A tryptophan sits on a helix of TusA, a sulfurtransferase from Gammaproteobacteria, offering a broad hydrophobic surface in a site otherwise crowded with glutamates and arginines. That helix and a neighbouring strand were the main footing for a designed antibody Fv, which a script then altered one variant at a time. Every structure and outcome described here was computed, and none was measured in an assay.

TusA sequence: MAVQPDDVLDACGLPCPLPLLKAKQGLARLKAGQLLEVIATDAGSWRDFETFAEQSIHELVAREERGERFHYWIRKGEEPVS

Starting design: VH: QVQLVQSGAEVKKPGSSVKVSCKASGGNLAFLVISWVRQAPGQGLEWMGWILFEFGITNYAQKFQGRVIITADESSNTAYMELNSLKSEDTAVYYCAKGSLVISRGGKIYNRGLFAIWGQGTMVTVSS VL: DIVLTQTPLSLPVSLGDQASISCRSSQSLVDKYGDNRLHWYLQKPGQSPKLLIYKASNRRSGVPDRFSGSGSGTDFTLKISRVEAEDLGVYFCSQDLGDSPLTFGAGTKLELK

The two are predicted to dock like this:
């Protein structure tokens, strides 16, 4: 079944760290549990997004190498309630 | 946040089968990939296999090939692990855990085993 | 299959001690992107495993900085600079280098003397 992200961010042509910075802005606009798709062309983004997700409340649910493009699907995490 | 909730504990006789469920909930559950990992009492962790809900794509550990059947119901976001021909050595806690999907060039699909989200575990006891 | 050998299997400590746990892999865990695909979990009694360290040295969000991972290739170490009561339990290394199978070390039980 085709994936339905809640938003798509086109970061093609941007050098690292710009795809990640734009993804952080995109996630800030989403509600907890929503899914952001990020499309990038800089190969450094592959490791950057895995590291970012594991250091954050967000989840990198999938990554795809599609031709010269990289696709990342990130689920926005929920802020902890103390 | 995504949560995984498993079915309750089971007691089984040798030679029978068990089917454990794992229901995912929370947020957008795109690309759902569930692994099954077991832990015998006082022992380490043993990966059994995974399923990608989309298209029901599975991968089984060689040790369990032929005895384990992993299935999914995409409409309920529930994975199932069925283990057949049970032996006393199959007594263990069975966990489901959520991985992440990687699609590499050439269309190769695999599950990353960074398990940040685990079910609560299901104790299966095999005894006469 | 990739074999992960943990030492020691049991590590008795006093609170406040430094603890060091080793994981040795039967083959290099460096993937094609240069990442060491070696991860550390803590399993407390009666709980599911919890991811602490990923890709050898990266702390997961919310993990205290007293935990540190190091190593590359085949030799990896987890250190706890000052053990606290909440750190007690069984530590597992794991690898997800290839397509399959995923494998785990046998575990190291961190327990009070």
């Amino acid at each position: 079944m085709a994936v339905q992200p809640d938003d798509v961010l086109d970061a093609c042509g941007l050098p690292c760290p710009l795809p990640l910075l734009k993804a952080k802005q995109g996630l800030a606009r989403l509600k907890a549990g929503q899914l952001l798709e990020v499309i990038a062309t800089d190969a450094g983004s592959w490791r950057d997004f895995e590291t970012f997700a594991e250091q954050s409340i967000h989840e990198l649910v999938a990554r795809e190498e599609r031709g010269e493009r990289f696709h990342y699907w990130i689920r926005k995490g929920e802020e902890p309630v103390s | 946040q995504v949560q995984l909730v498993q079915s309750g504990a089971e007691v089984k006789k040798p030679g029978s089968s068990v089917k454990v469920s794992c229901k995912a909930s929370g947020g957008n559950l795109a690309f759902l990939v569930i692994s099954w990992v077991r832990q015998a009492p006082g022992q380490g962790l043993e990966w059994m296999g995974w399923i990608l809900f989309e298209f029901g794509i599975t991968n089984y550990a060689q040790k369990f090939q032929g005895r384990v059947i992993i299935t999914a119901d995409e409409s309920s976001n529930t994975a199932y692990m069925e283990l057949n021909s049970l032996k006393s050595e199959d007594t263990a806690v069975y966990y489901c855990a959520k991985g992440s999907l990687v699609i590499s060039r050439g269309g190769k699909i695999y599950n990353r085993g960074l398990f940040a989200i685990w079910g609560q575990g299901t104790m299966v006891t095999v005894s006469s | 299959d990739i074999v992960l050998t943990q030492t020691p299997l049991s590590l008795p400590v006093s609170l406040g001690d430094q603890a060091s746990i080793s994981c040795r892999s039967s083959q290099s865990l460096v993937d094609k992107y240069g990442d060491n695909r070696l991860h550390w979990y803590l399993q407390k009694p009666g709980q599911s495993p919890k991811l602490l360290i990923y890709k050898a040295s990266n702390r997961r969000s919310g993990v205290p900085d007293r935990f540190s991972g190091s190593g590359s290739g085949t030799d990896f170490t987890l250190k706890i600079s000052r053990v606290e009561a909440e750190d007690l339990g069984v530590y597992f290394c794991s690898q997800d280098l290839g397509d399959s199978p995923l494998t785990f070390g046998a575990g190291t039980k961190l327990e009070l003397k």

Numbering runs sequentially along each chain. Antibody residues are marked VH or VL, and unmarked residues belong to TusA. In the starting model, CDR-H3 paired its backbone with the strand from V61 to E65, VL covered the helix from W46 to Q55, and CDR-H1 lay by the target's N terminus.

## VH G27F and VL G34N

Together, these substitutions rendered the antibody a less potent binder in the prediction. The VH glycine had only grazed G33, and the VL glycine R47. The variant could not be placed reliably, so contacts offer little explanation. Glycine allows backbone shapes that other residues resist, which either loop may have needed.

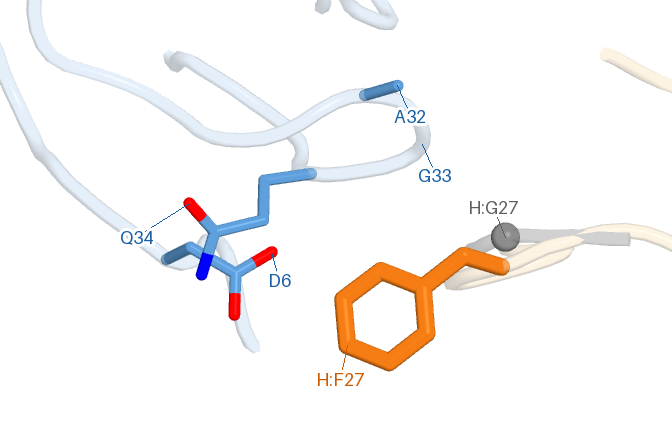
VH G27F beside D6, G33 and Q34, with the old side chain in gray, the new one in orange and target residues in blue. In every panel, a dashed line is a polar contact in that particular model; some don't hold up in repeat predictions, and the text doesn't count them.

## VH K98D

VH K98D appeared highly detrimental to predicted binding. The lysine, at the base of CDR-H3, had formed a salt bridge with E59 despite lying near the positive R75. With aspartate, no dependable binding arrangement emerged. Reversing the charge probably turned attraction to E59 into repulsion.

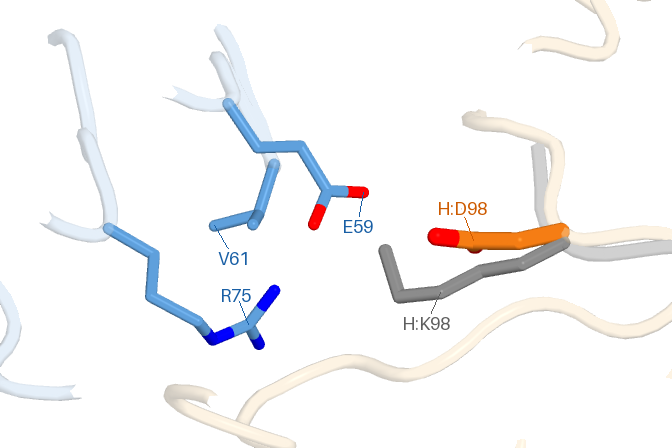
VH K98D laid onto the earlier design's pose, with E59, V61 and R75.

## VH V102L

Carrying VH V102L, the modelled complex appeared less stable than the working design. This CDR-H3 valine had rested against W46, the helix tryptophan, and the leucine variant's placement was uncertain. Leucine is also hydrophobic, but it is longer and branches farther from the backbone, so shape was the likely problem.

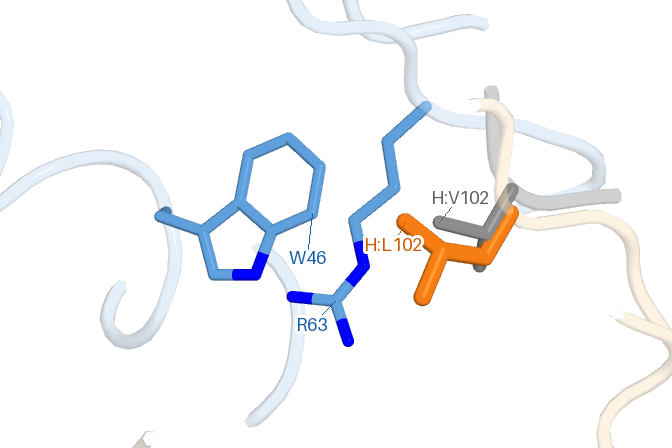
VH V102L beside W46 and R63.

## VH N28Q, F31L and S104A with VL Y33F

These four substitutions lowered the predicted binding potency. In CDR-H1, VH N28 had hydrogen-bonded with Q4, D6, G33 and R75, while VH F31 nestled against V3, A62 and W73. VH S104 had only brushed E65, whereas VL Y33 hydrogen-bonded to it and leaned on W46 and R47. The variant had no convincing pose. A longer amide, a lost ring or a missing hydroxyl could each have contributed.

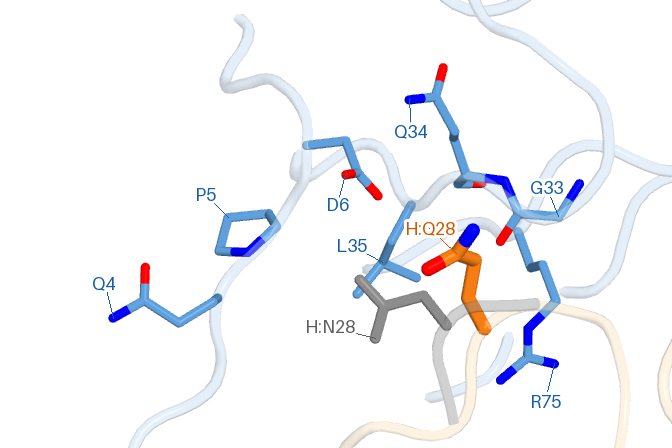
VH N28Q laid onto the earlier design's pose, near Q4, D6, G33, L35 and R75.

## VL K55R

VL K55R appeared beneficial to predicted binding. The CDR-L2 lysine had lain against E50 and formed a salt bridge with it. Arginine kept the bridge, added a hydrogen bond to T51 and settled against R47 despite their shared charge. Its broad guanidinium group probably helped by engaging more of the helix, although contacts elsewhere also shifted. This became the working design.

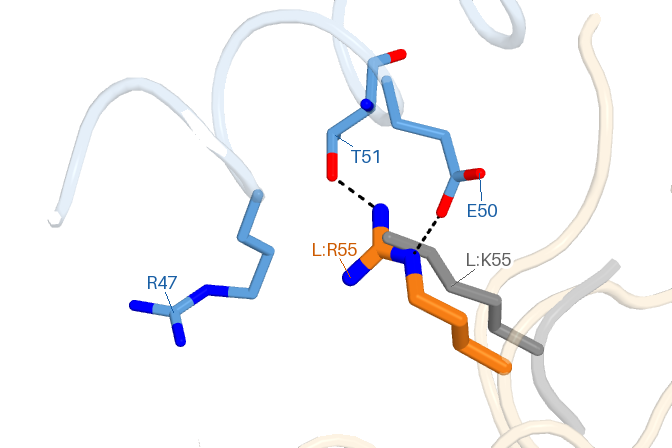
VL K55R beside R47, E50 and T51.

## VH R105L

With VH R105L, the computed complex looked less stable than the working design. The CDR-H3 arginine had held E65 through a salt bridge, a backbone hydrogen bond and packing, and had also hydrogen-bonded to the G67 backbone. Leucine retained only the packing, suggesting that this acidic end of the strand called for a polar, positive partner.

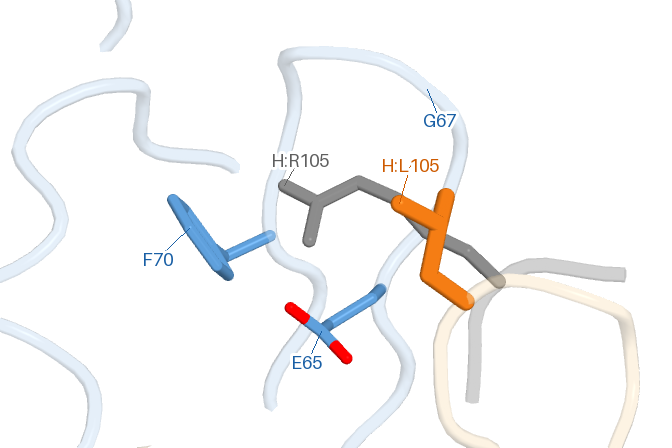
VH R105L beside E65, G67 and F70.

## VH L29I and L114Y with VL Y54H and R55I

This combination rendered the antibody far less potent in the binding prediction. VL I55 gave up arginine's salt bridge to E50 and hydrogen bond to T51. VL H54 merely skimmed E54, where tyrosine had engaged T51, E54 and Q55. VH Y114 gained a hydrogen bond to E50 but lost contact with E54, and VH position 29 went from grazing R75 to having no steady partner. The whole pose shifted. A loosened grip on the helix is a plausible cause, though no single substitution can be blamed.

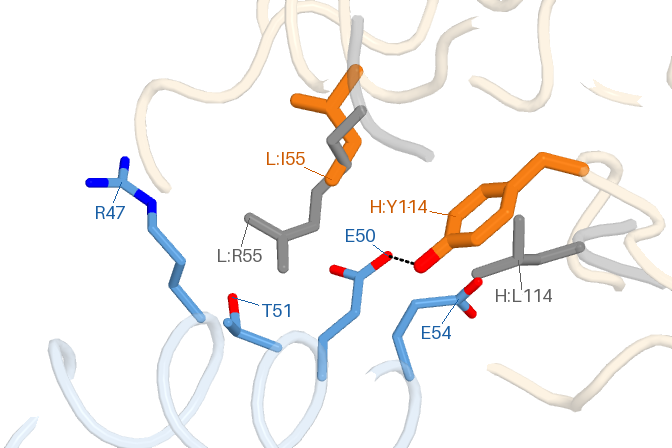
VH L114Y and VL R55I beside R47, E50, T51 and E54.

## VH L101F

VH L101F appeared strongly detrimental to modelled binding. The leucine had touched A62 while its backbone hydrogen-bonded to those of V61 and R63. The phenylalanine variant found no reliable position on TusA. Its rigid ring may have fitted poorly where the two backbones needed to stay close.

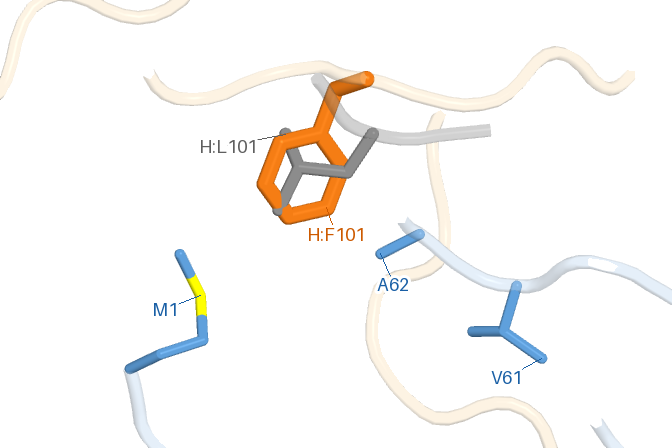
VH L101F beside M1, V61 and A62.

## VH E54L, L101M and I117N with VL Y33V

Carrying these substitutions, the complex was predicted to be far less stable than the working design. VH E54 had contacted M1 and the A2 backbone, VH L101 had paired with the strand, and VH I117 had scarcely reached E59. VL Y33 had linked W46 and E65, a span valine is probably too short to cover. With four changes and no trustworthy pose, the cause remained unresolved.

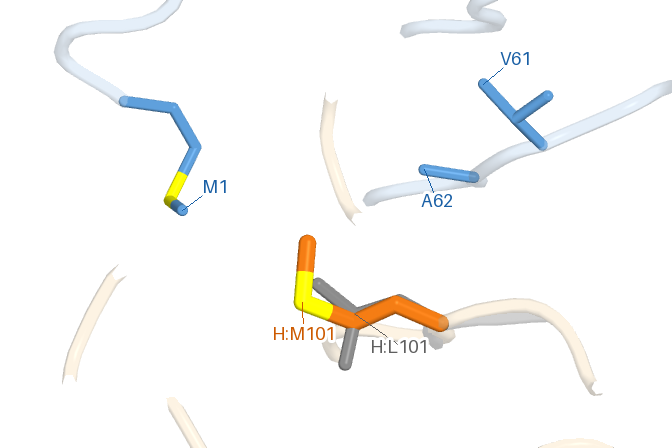
VH L101M beside M1, V61 and A62.

## VL R55K and R60K

These two substitutions reduced the expected binding potency. Both CDR-L2 lysines preserved their salt bridges, VL K55 with E50 and VL K60 with E54, and the latter added a hydrogen bond to the E54 backbone. However, VL position 55 lost its contacts with T51 and R47. The earlier single substitution there makes this reversal the likelier cause.

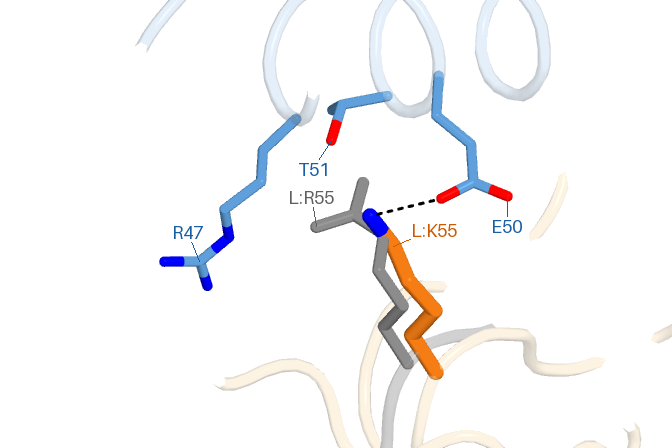
VL R55K beside R47, E50 and T51.

## VL Y54P

VL Y54P appeared inconsequential for predicted binding. The framework tyrosine had lain against T51 and E54 and hydrogen-bonded to Q55, while proline touched only E54. The salt bridge from VL R60 to E54 also disappeared, and VL R55 moved its packing from R47 to E50. The contacts do not explain why these losses cost so little. The working design kept its tyrosine.

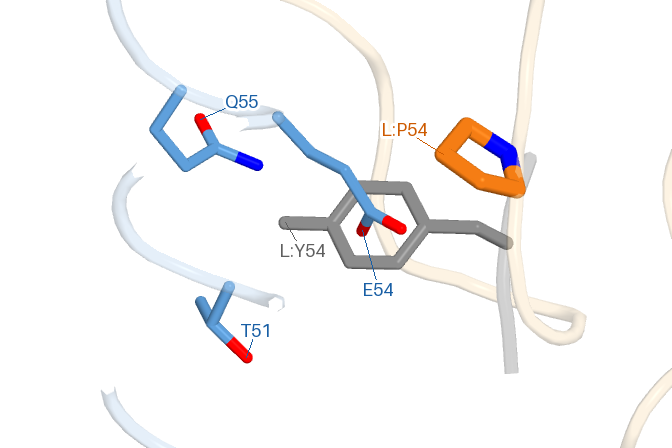
VL Y54P beside the target's T51, E54 and Q55.

## VH R112S

Carrying VH R112S, the modelled complex appeared more stable than the working design. This CDR-H3 arginine had placed a positive charge near R63 without any compensating contact. Serine only brushed E50, so the benefit probably came from relieving repulsion. VL Y33 also gained a contact with A43. The substitution was carried forward.

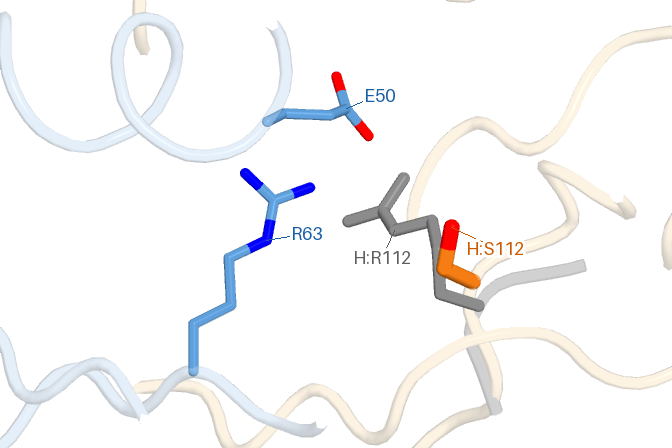
VH R112S beside E50 and R63.

## VH S100H, L114M and A116K with VL S61Q

This set rendered the antibody a more potent binder in the prediction. Where VH S100 had touched only V61, histidine fitted against E50, L60, V61 and R63 and hydrogen-bonded to R63. VH M114 reached E54 as well as E50. VH K116 hydrogen-bonded to the backbones of A53 and H58, where alanine had hardly met the target. VL Q61 kept serine's contacts with E54 and Q55. CDR-H3 seemed to fill the space between helix and strand better, but individual contributions were not isolated. All four joined the working design.

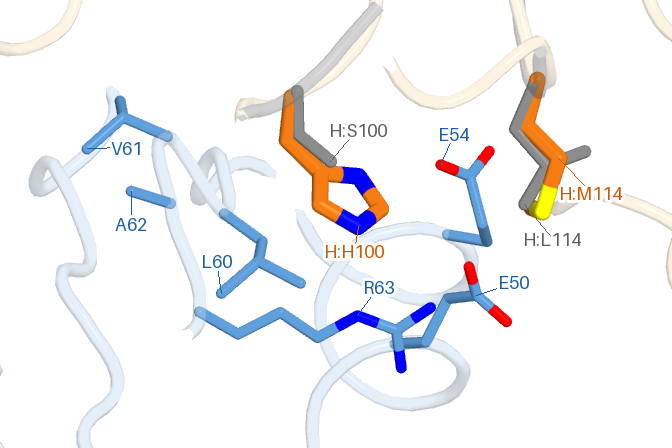
VH S100H and L114M beside E50, E54, L60, V61 and R63.

## VH F55Q and S104M

The pair appeared beneficial to computed binding. In CDR-H2, VH Q55 surrendered most of phenylalanine's contact with M1. In CDR-H3, VH M104 lay against both W46 and E65, where serine had only grazed E65. A flexible, hydrophobic methionine suits a tryptophan surface and may explain the gain, though neither change was tried alone. Both were kept.

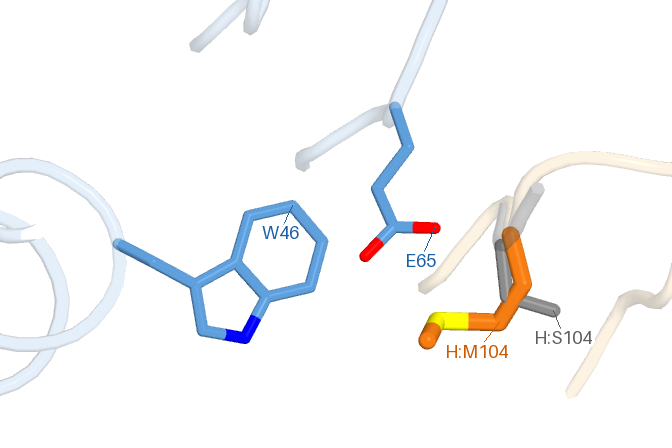
VH S104M beside W46 and E65.

## VL D35E

With VL D35E, the predicted complex appeared about as stable as the working design. Aspartate and glutamate at this CDR-L1 position both touched R47 and formed a salt bridge with it, although VL Y54 lost its contact with T51. The flexible R47 could presumably accommodate either length. Aspartate stayed.

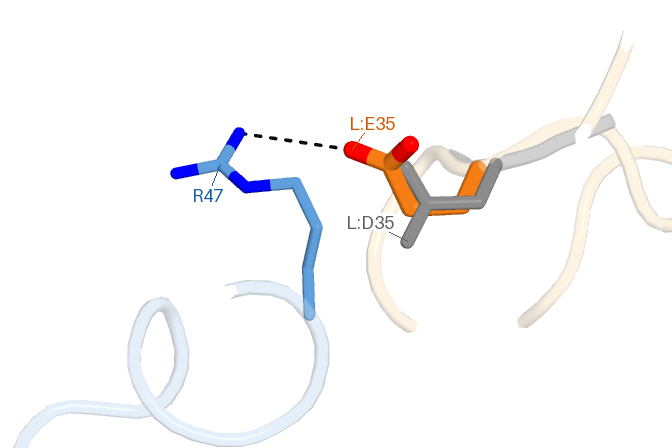
VL D35E beside R47.

## The resulting design

The best design was the one completed by VH F55Q and S104M. It also carried VH S100H, R112S, L114M and A116K, along with VL K55R and S61Q. It was predicted to bind far better than the starting design, with a confidently modelled interface.

Final design: VH: QVQLVQSGAEVKKPGSSVKVSCKASGGNLAFLVISWVRQAPGQGLEWMGWILFEQGITNYAQKFQGRVIITADESSNTAYMELNSLKSEDTAVYYCAKGHLVIMRGGKIYNSGMFKIWGQGTMVTVSS VL: DIVLTQTPLSLPVSLGDQASISCRSSQSLVDKYGDNRLHWYLQKPGQSPKLLIYRASNRRQGVPDRFSGSGSGTDFTLKISRVEAEDLGVYFCSQDLGDSPLTFGAGTKLELK

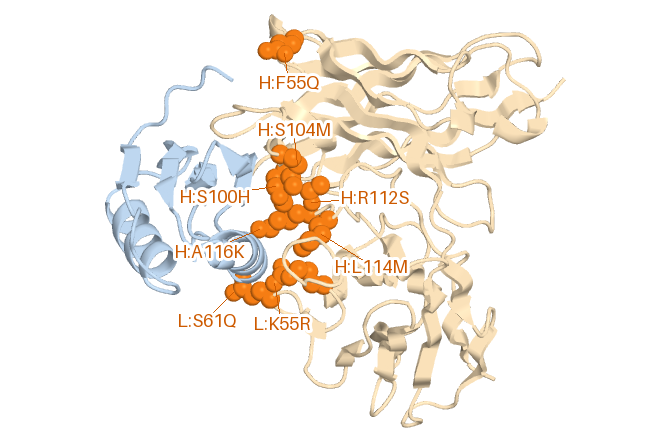
The whole final complex, with TusA in pale blue, the antibody in pale orange and side chains that differ from the start as orange spheres.

## What TusA wants from a binder

The predictions favor a CDR-H3 that pairs with the V61 to E65 strand through the backbones of VH L101 and I103. Aliphatic side chains of the original size suited this stretch: leucine over phenylalanine at VH 101, and valine over leucine at VH 102, against W46. Positive residues were favored at both ends, with VH K98 facing E59 and VH R105 facing E65.

On the helix, the models favor arginine at VL 55 to reach both E50 and T51, and accept either acid at VL 35 opposite R47. Histidine at VH 100, methionines at VH 104 and 114, and lysine at VH 116 broadened the interface, though their support comes from combined substitutions. The same caution applies to keeping the aromatic VH F31 and VL Y33.

The predictions argue against enlarging VH 101 or 102, removing the positive partners of E59 and E65, or replacing the glycines at VH 27 and VL 34 together. They also disfavor arginine at VH 112, beside R63. The positive residues that remained near TusA's arginines each had a glutamate to pair with.